# An antibody Fv against the mitochondrial 10 kDa heat shock protein

The starting design was an antibody Fv lying across strands, loops and a short helical stretch of the mitochondrial 10 kDa heat shock protein. All structures and binding outcomes here are computational predictions, and none was measured experimentally.

Target sequence: MATSIKSIRALAPLLDRVLVQRIKAEAKTASGIFLPESSVEKLNEAKVLAVGPGALDKKGNRLPMGVAVGDRVLIPQFGGSPVKAGEEEYQLFRDSEILAKINE

Starting design: VH: QVQLVQSGAEVKKPGASVKVSCKASGYTSAFDLINWMRQAPGQGLEWMGWIYIRDGEPKYADKFQGRVTFTLDTSISTAYMELSRLRSDDTAVYYCARSHLIHDYFDYWGQGTLVTVSS VL: DVVMTQSPLSLPVTLGQPASISCRSSQSLLDSYGSAYLHWYLQKPGQSPQLLIYKVYNRFSGVPDRFSGSGSGTDFTLKISRVEAEDVGVYYCMQSLHQPFTFGQGTKLEIK

Predicted starting complex, target first:
């Protein structure tokens, strides 16, 4: 069951958590031809919307985050913590759970 | 309806700095960006970077890194662009425009601010 | 940086006739789903730019249906089915997949 909140503006990721929103695949190709929904591949691409300050090591030093706001990332098909705000769904992942950045 | 209103025209000497404001009104989303572009007289558009409203963190195009600073005053819904060490080729109309972190297109633009740099 | 090349740079058109503007990118503008991040703006004389078409095909709110977009990953076209006097201005394509975001040189549409 997804966690539901009134406004996503109030959510600030703690430690090494990352707020993402899964990018919805368009049914159209770049040529403008609509594809049936059954032919659209289910991809796990998301956009990073907010990033926590980083985890702490044993000495209290901040560890750097692997991703930044605006990054396109690959996320696991399952996992993370879903968050619902209004009609929009988001997900929280730990930095280490994000599979990769998409660098073009 | 979303509206972006910019500060008035400026005349500056080479070596000076200029600070342009962009006040936003109307509906905004949690993930809005304010982008800055410029357009030299008779020329095309050039993207300078953006500032993320949620956290106030800027992103600068490499060409402007080190000379431009984007800031926010959220209490008055205003973004600022400051360009330092002005040269005559910085003469341009400067625009702010709204986008969204998920949707990268610029849906609403300010009216533009002419900055003239001359000795 | 991704270079965006528009043609023609000057486009005189007779009222009521169609117009077509080409935009070509030096790199693919497709995301991993096959969607392209190519947008069209119109800058009317003395005004700031305004959004016409986003993501190749999508008309922005209030944009007449005589405007349409098409394209592939690197080659894009804006068409106006019947040019009206209010369509005069400079048309820019812009890509937003690769930073920095970059614009084409502009195409000035004028009525003959």
């Amino acid at each position: 069951m997804a966690t539901s909140i009134k406004s996503i503006r109030a959510l600030a990721p703690l430690l090494d958590r990352v707020l993402v929103q899964r990018i919805k695949a368009e049914a159209k190709t770049a040529s403008g031809i609509f594809l049936p929904e059954s032919s659209v591949e289910k991809l796990n691409e998301a956009k990073v919307l907010a990033v926590g300050p980083g985890a702490l090591d044993k000495k209290g030093n901040r560890l750097p985050m692997g991703v930044a706001v605006g990054d396109r990332v690959l996320i696991p098909q399952f996992g993370g913590s879903p968050v619902k705000a209004g009609e929009e769904e988001y997900q929280l992942f730990r930095d280490s759970e994000i599979l990769a950045k998409i660098n073009e | 309806q979303v509206q972006l209103v910019q500060s008035g025209a400026e005349v500056k000497k080479p070596g000076a700095s200029v600070k342009v404001s962009c006040k936003a009104s109307g509906y905004t989303s949690a993930f809005d960006l304010i982008n800055w572009m410029r357009q030299a007289p008779g020329q095309g558009l050039e993207w300078m970077g953006w500032i993320y409203i949620r956290d106030g963190e800027p992103k600068y195009a490499d060409k402007f890194q080190g000379r431009v600073t984007f800031t926010l005053d959220t209490s008055i819904s205003t973004a600022y662009m400051e360009l330092s060490r002005l040269r005559s080729d910085d003469t341009a109309v400067y625009y702010c425009a709204r986008s969204h972190l998920i949707h990268d297109y610029f849906d609403y633009w300010g009216q533009g601010t002419l900055v003239t740099v001359s000795s | 940086d991704v270079v965006m090349t528009q043609s023609p740079l000057s486009l005189p058109v007779t009222l009521g006739q169609p117009a077509s503007i080409s935009c070509r990118s030096s790199q693919s503008l497709l995301d991993s789903y096959g969607s392209a991040y190519l947008h069209w703006y119109l800058q009317k004389p003395g005004q700031s730019p305004q959004l016409l078409i986003y993501k190749v095909y999508n008309r922005f709110s209030g944009v007449p249906d005589r405007f349409s977009g098409s394209g592939s990953g690197t080659d894009f076209t804006l068409k106006i089915s019947r040019v009206e006097a209010e369509d005069v201005g400079v048309y820019y394509c812009m890509q937003s997949l690769h930073q920095p975001f970059t614009f084409g040189q502009g195409t000035k549409l004028e009525i003959k």

HC and LC denote the binder's heavy and light chains, each numbered sequentially.

HC T28, S29 and A30 met target R9, while HC F31 rested against target I8, L19, L49 and Y90. HC Y52 and R54 hydrogen-bonded to the target backbone. CDR-H3 covered target K47, L49 and V69, with a salt bridge from HC D104 to K47. CDR-L1 lay around target I23 and E45, and CDR-L3 reached target R72 and E104.

## The light-chain loops

The first trial, LC N58R/L97D, was expected to give a weaker binder than the start. LC N58 in CDR-L2 had no lasting target contact, and LC L97 in CDR-L3 had leaned on target R72. Aspartate might seem a natural partner for that arginine, but the variant could not be placed reliably, and neither change could be blamed alone.

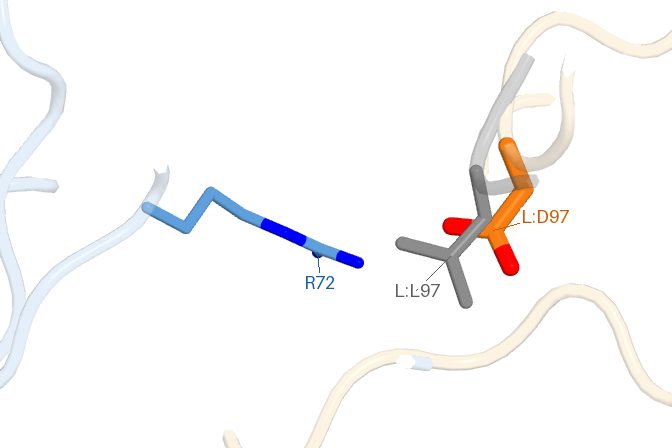
LC L97D beside target R72, with the old side chain in gray, the new one in orange and the target in blue. Only one of the repeated predictions is pictured each time, with dashes for its possible hydrogen bonds; the text goes by what most predictions agree on, which may be fewer bonds.

LC Y33A, in CDR-L1, was expected to be a stronger binder than the start and became the best design so far. The tyrosine had hydrogen-bonded to the backbone of target I23, L43 and E45, and pressed against those residues and A25. Alanine kept only the packing with I23 and A25. Lost contacts do not explain a gain, though the smaller residue may have let the loop settle more comfortably.

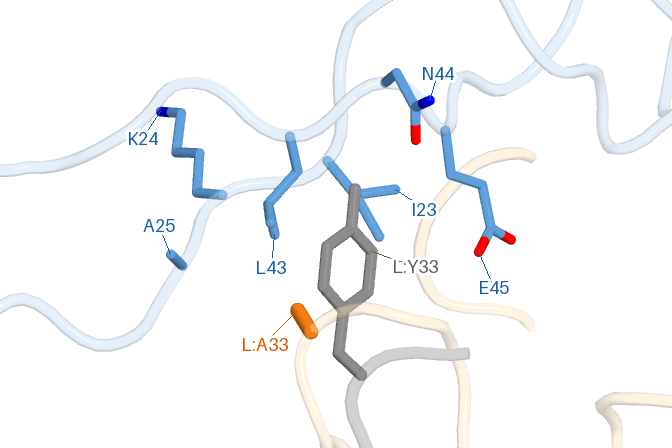
LC Y33A with target I23, A25, L43 and E45.

With LC D31Y added, the design was expected to be a much weaker binder. The aspartate had sat against target I23, whereas the tyrosine variant had no dependable binding pose. A large ring may have been hard to fit into this part of CDR-L1.

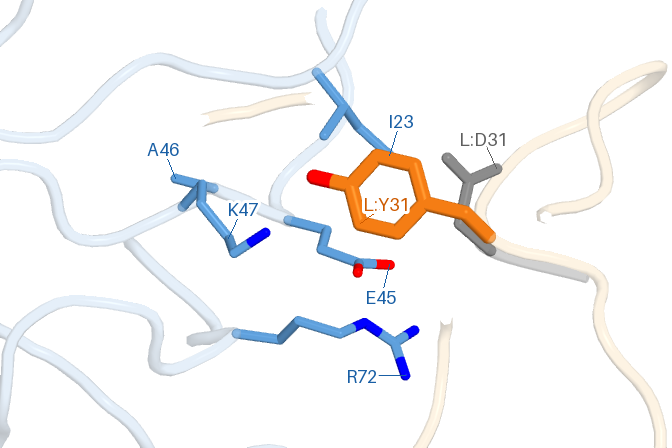
LC D31Y, laid onto the earlier pose, near target I23, E45, K47 and R72.

LC D31P was also expected to bind far more weakly than the best design so far. No trustworthy pose remained to show what became of the contact with target I23. Proline restricts the backbone and tyrosine adds bulk, but both remove a small, charged side chain, suggesting that aspartate itself helped to shape the loop.

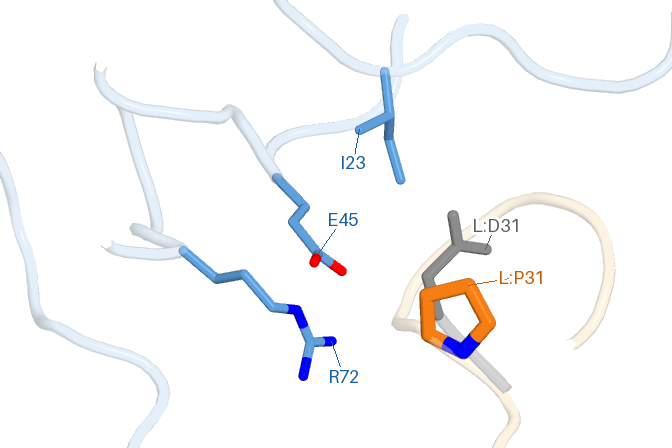
LC D31P, overlaid on the earlier pose, with target I23, E45 and R72.

## The heavy chain around target R9 and L11

HC R54Q, in CDR-H2, was predicted to make a much weaker binder. Arginine had hydrogen-bonded to the backbone of target L11, and with glutamine the placement of the Fv became uncertain. Glutamine can donate hydrogen bonds too, but it is shorter and uncharged, and may have been unable to hold this one.

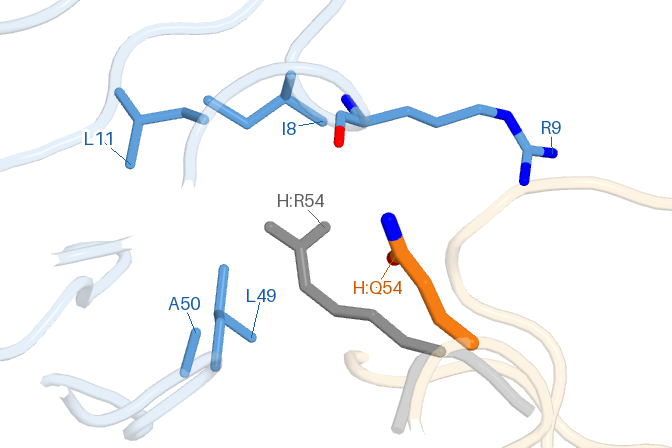
HC R54Q, laid onto the earlier pose, near target I8, R9 and L11.

The pair HC F31M/LC S32R was expected to be a far weaker binder. HC F31 had nestled against target I8, L49 and Y90, while LC S32 had touched target E45 and hydrogen-bonded to it through backbone and side chain. The variant had no convincing pose. Losing the aromatic ring, crowding the serine's site, or both could have been responsible.

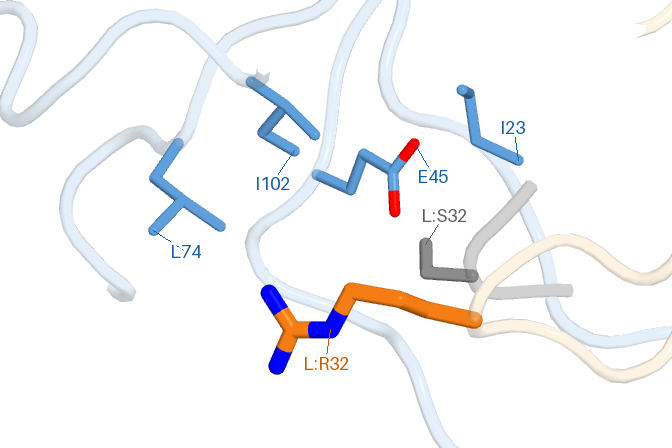
LC S32R with target I23, E45, L74 and I102.

HC S29G left the expected binding about the same and was not carried forward. This CDR-H1 serine had made a backbone hydrogen bond to target R9, which glycine only grazed. That bond apparently mattered little on its own.

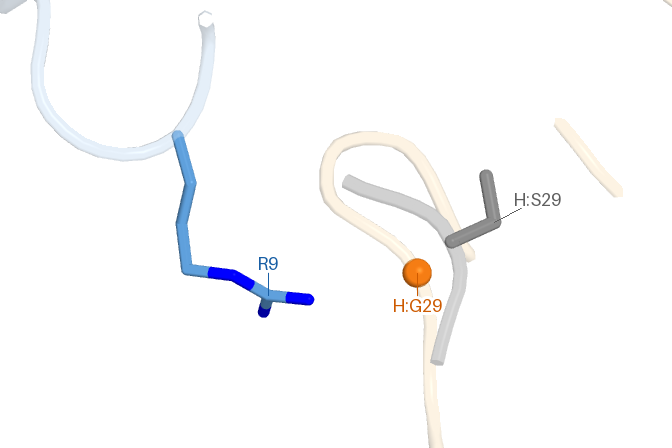
HC S29G beside target R9.

HC R54I was expected to be a much weaker binder. Arginine's bond to the target L11 backbone gave way to a complex that could not be modeled with confidence. Isoleucine is branched and nonpolar, and its side chain has no donor to offer a backbone carbonyl.

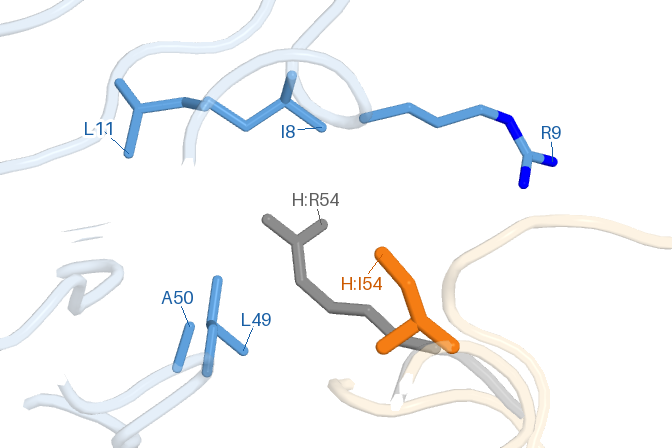
HC R54I, overlaid on the earlier pose, with target I8, R9 and L11.

HC S29D/I102M was likewise expected to be a far weaker binder. HC S29 had bonded to target R9, and HC I102 in CDR-H3 had rested on target Q21 and L49. Without a reliable pose, there was no evidence that the new aspartate paired with R9. The earlier tolerance of glycine did not establish a tolerance of aspartate, so either change could have been the cause.

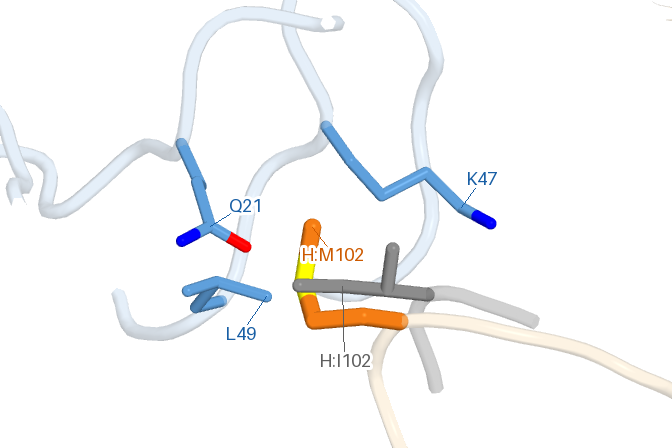
HC I102M, laid onto the earlier pose, with target Q21, K47 and L49.

For HC R54Y, the expectation was a much weaker binder than the best design so far. No credible arrangement replaced the one in which arginine bonded to target L11. Tyrosine's hydroxyl can donate a hydrogen bond, but on a rigid, neutral ring it was probably a poor substitute.

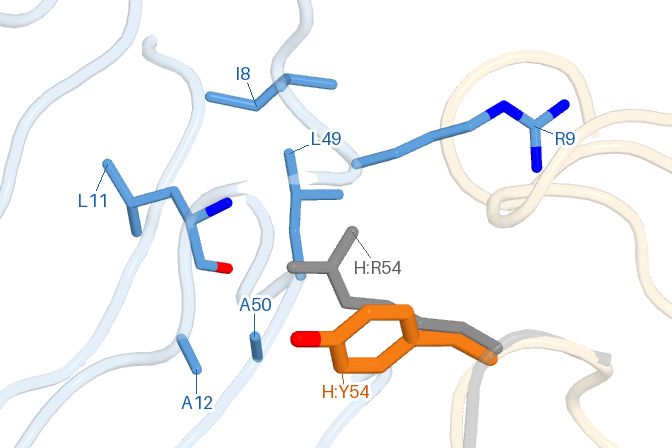
HC R54Y, overlaid on the earlier pose, near target R9, L11 and A12.

HC A30W was expected to weaken binding greatly. Alanine had fitted against target R9, and the tryptophan variant found no clear position on the target. With the neighboring CDR-H1 backbone bonded to R9, there was probably little room for so large a side chain.

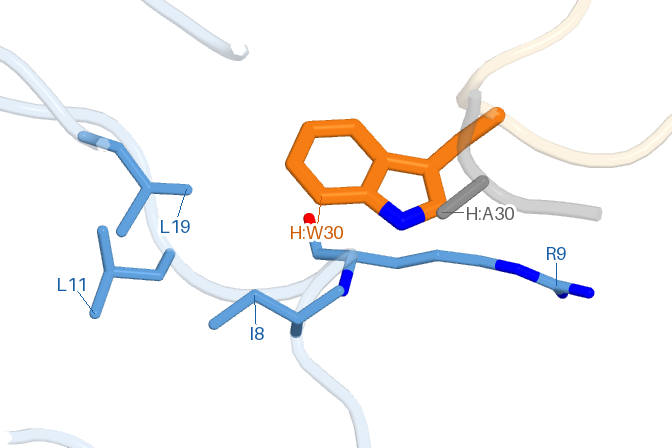
HC A30W with target I8, R9, L11 and L19.

HC R54W was expected to be a weaker binder, though by less than the earlier replacements there. Tryptophan lost the hydrogen bond to the target L11 backbone but lay against target I8, R9, L11 and A50. Its broad ring may have partly made up for the missing polar contact. The best design so far still carried only LC Y33A.

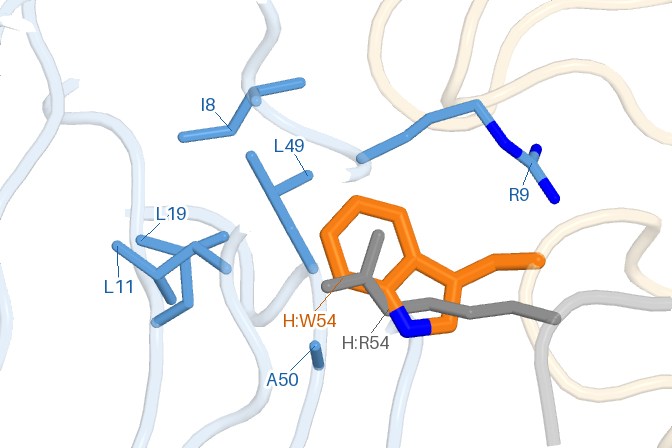
HC R54W among target I8, R9, L11 and A50.

## The CDR3 loops and their neighbors

HC L101V/LC Q99R was expected to be a stronger binder, and both changes were kept. HC V101 preserved leucine's backbone hydrogen bond to target K47 and its packing with L49 and V69, but no longer reached G70. HC I102 also lost touch with target Q21. In CDR-L3, where glutamine had no stable partner, LC R99 formed a salt bridge with target D71. That charge pair was a plausible source of the gain, although this trial did not separate the changes.

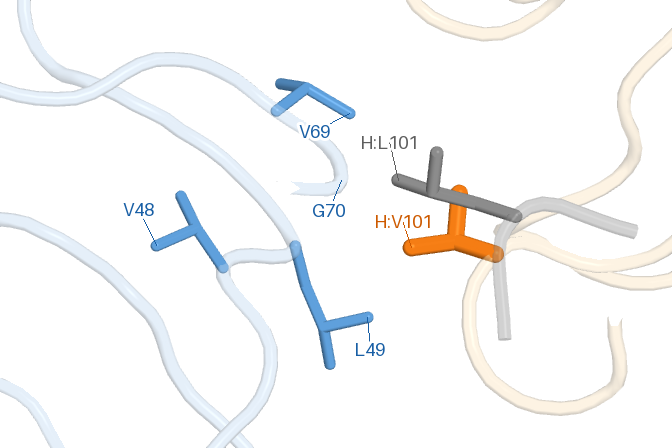
HC L101V with target V48, L49, V69 and G70.

Adding HC E57K was expected to give a stronger binder again, and this became the best design so far. Neither glutamate nor lysine at this CDR-H2 position held a steady contact with the target, so contacts did not explain the result. Reversing the charge may have acted at longer range or on the loop itself.

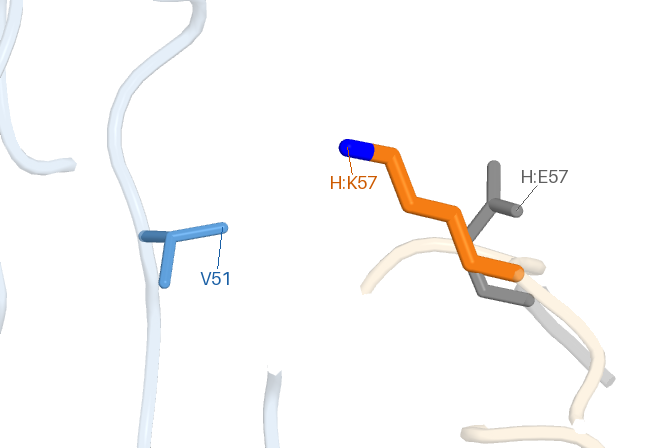
HC E57K shown with target V51.

On that background, HC R54V was expected to be a far weaker binder. Arginine had by then been bonding to the backbone of both target I8 and L11, whereas valine made no persistent contact. HC I102 regained its packing with target Q21, evidently without making up the loss. Valine was presumably too short and too nonpolar for this site.

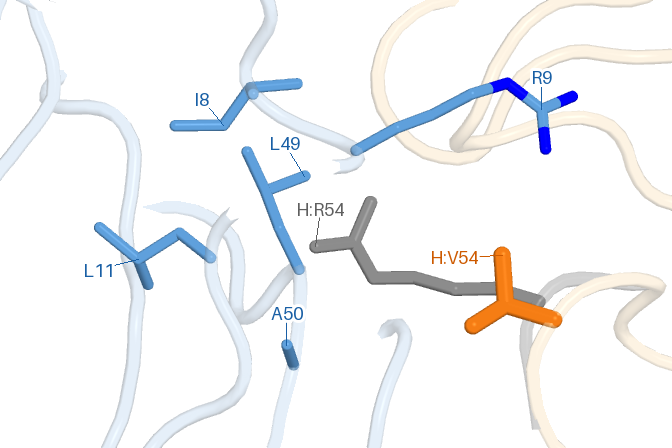
HC R54V near target I8, R9 and L11.

HC L33A/V101I was predicted to bind more weakly than the best design so far. HC position 33, in CDR-H1, had no regular target contact before or after. HC I101 kept the backbone bond to target K47 and the packing with L49, but lost V69. Elsewhere, HC I102 gained a backbone bond to target K47, and LC A33 touched target A25. A poorer fit at V69 or less internal support for CDR-H1 might have outweighed those additions.

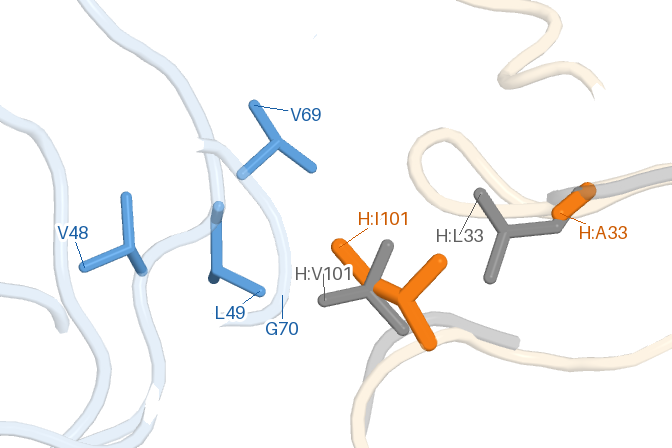
HC L33A/V101I with target V48, L49, V69 and G70.

The reversion LC R99Q was expected to produce a much weaker binder. The salt bridge to target D71 disappeared, and glutamine merely brushed target E104, although LC H98 gained a hydrogen bond to that residue. Because HC V101 stayed in place, this trial isolated the arginine and supported the importance of its charge pair.

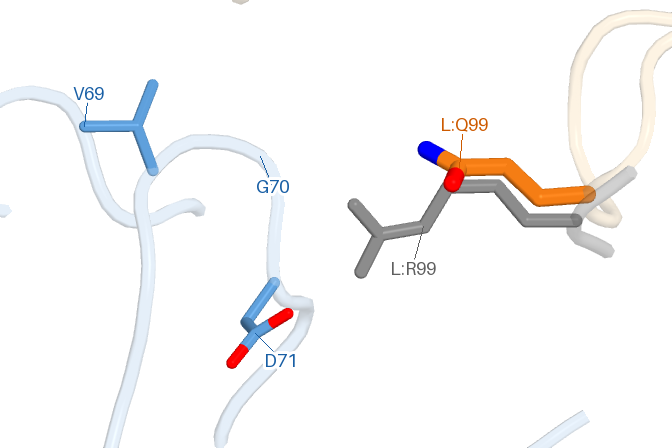
LC R99Q with target V69, G70 and D71.

## The CDR-L2 edge

LC Y57S was expected to bind about as well as the best design so far and was not adopted. The tyrosine had contacted target A30 in the starting design, but by this stage neither it nor serine engaged the target consistently, which probably explained the indifference.

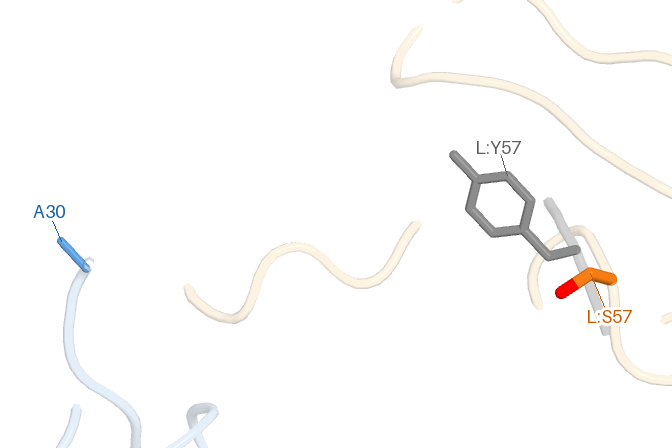
LC Y57S shown with target A30.

## The whole interface

The best design overall carried HC E57K/L101V and LC Y33A/Q99R. It was expected to be a far stronger binder than the start, and its interface was modeled with moderate confidence.

Final design: VH: QVQLVQSGAEVKKPGASVKVSCKASGYTSAFDLINWMRQAPGQGLEWMGWIYIRDGKPKYADKFQGRVTFTLDTSISTAYMELSRLRSDDTAVYYCARSHVIHDYFDYWGQGTLVTVSS VL: DVVMTQSPLSLPVTLGQPASISCRSSQSLLDSAGSAYLHWYLQKPGQSPQLLIYKVYNRFSGVPDRFSGSGSGTDFTLKISRVEAEDVGVYYCMQSLHRPFTFGQGTKLEIK

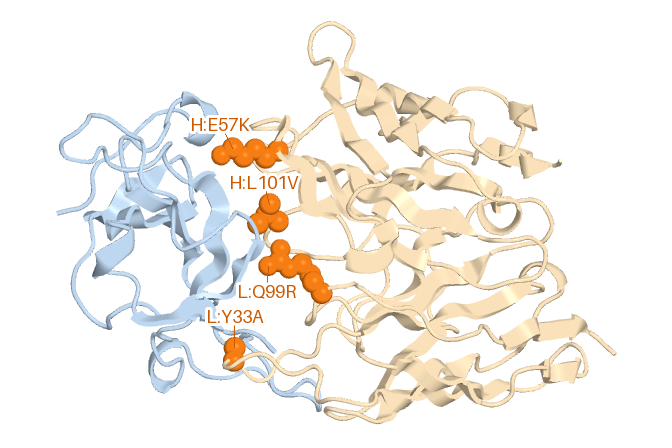
The final complex, with the target in pale blue, the binder in pale orange and side chains that differ from the start as orange spheres.

The predictions favored arginine at HC 54, to reach the backbone of target I8 and L11, and at LC 99, to pair with target D71. Between them, aromatic HC F31 and Y52 and aliphatic HC V101 and I102 covered the hydrophobic surface around target L49, while HC D104 paired with target K47. Those roles rested mainly on modeled contacts, since none of these residues was changed alone. Near target I23 and E45, the preferred CDR-L1 had compact side chains in LC D31, S32 and A33. Lysine was favored over glutamate at HC 57 despite having no direct partner.

The predictions argued against every replacement tried at HC 54, tryptophan at HC 30, tyrosine or proline at LC 31, and glutamine at LC 99. Glycine at HC 29 and serine at LC 57 were tolerated but offered no expected gain.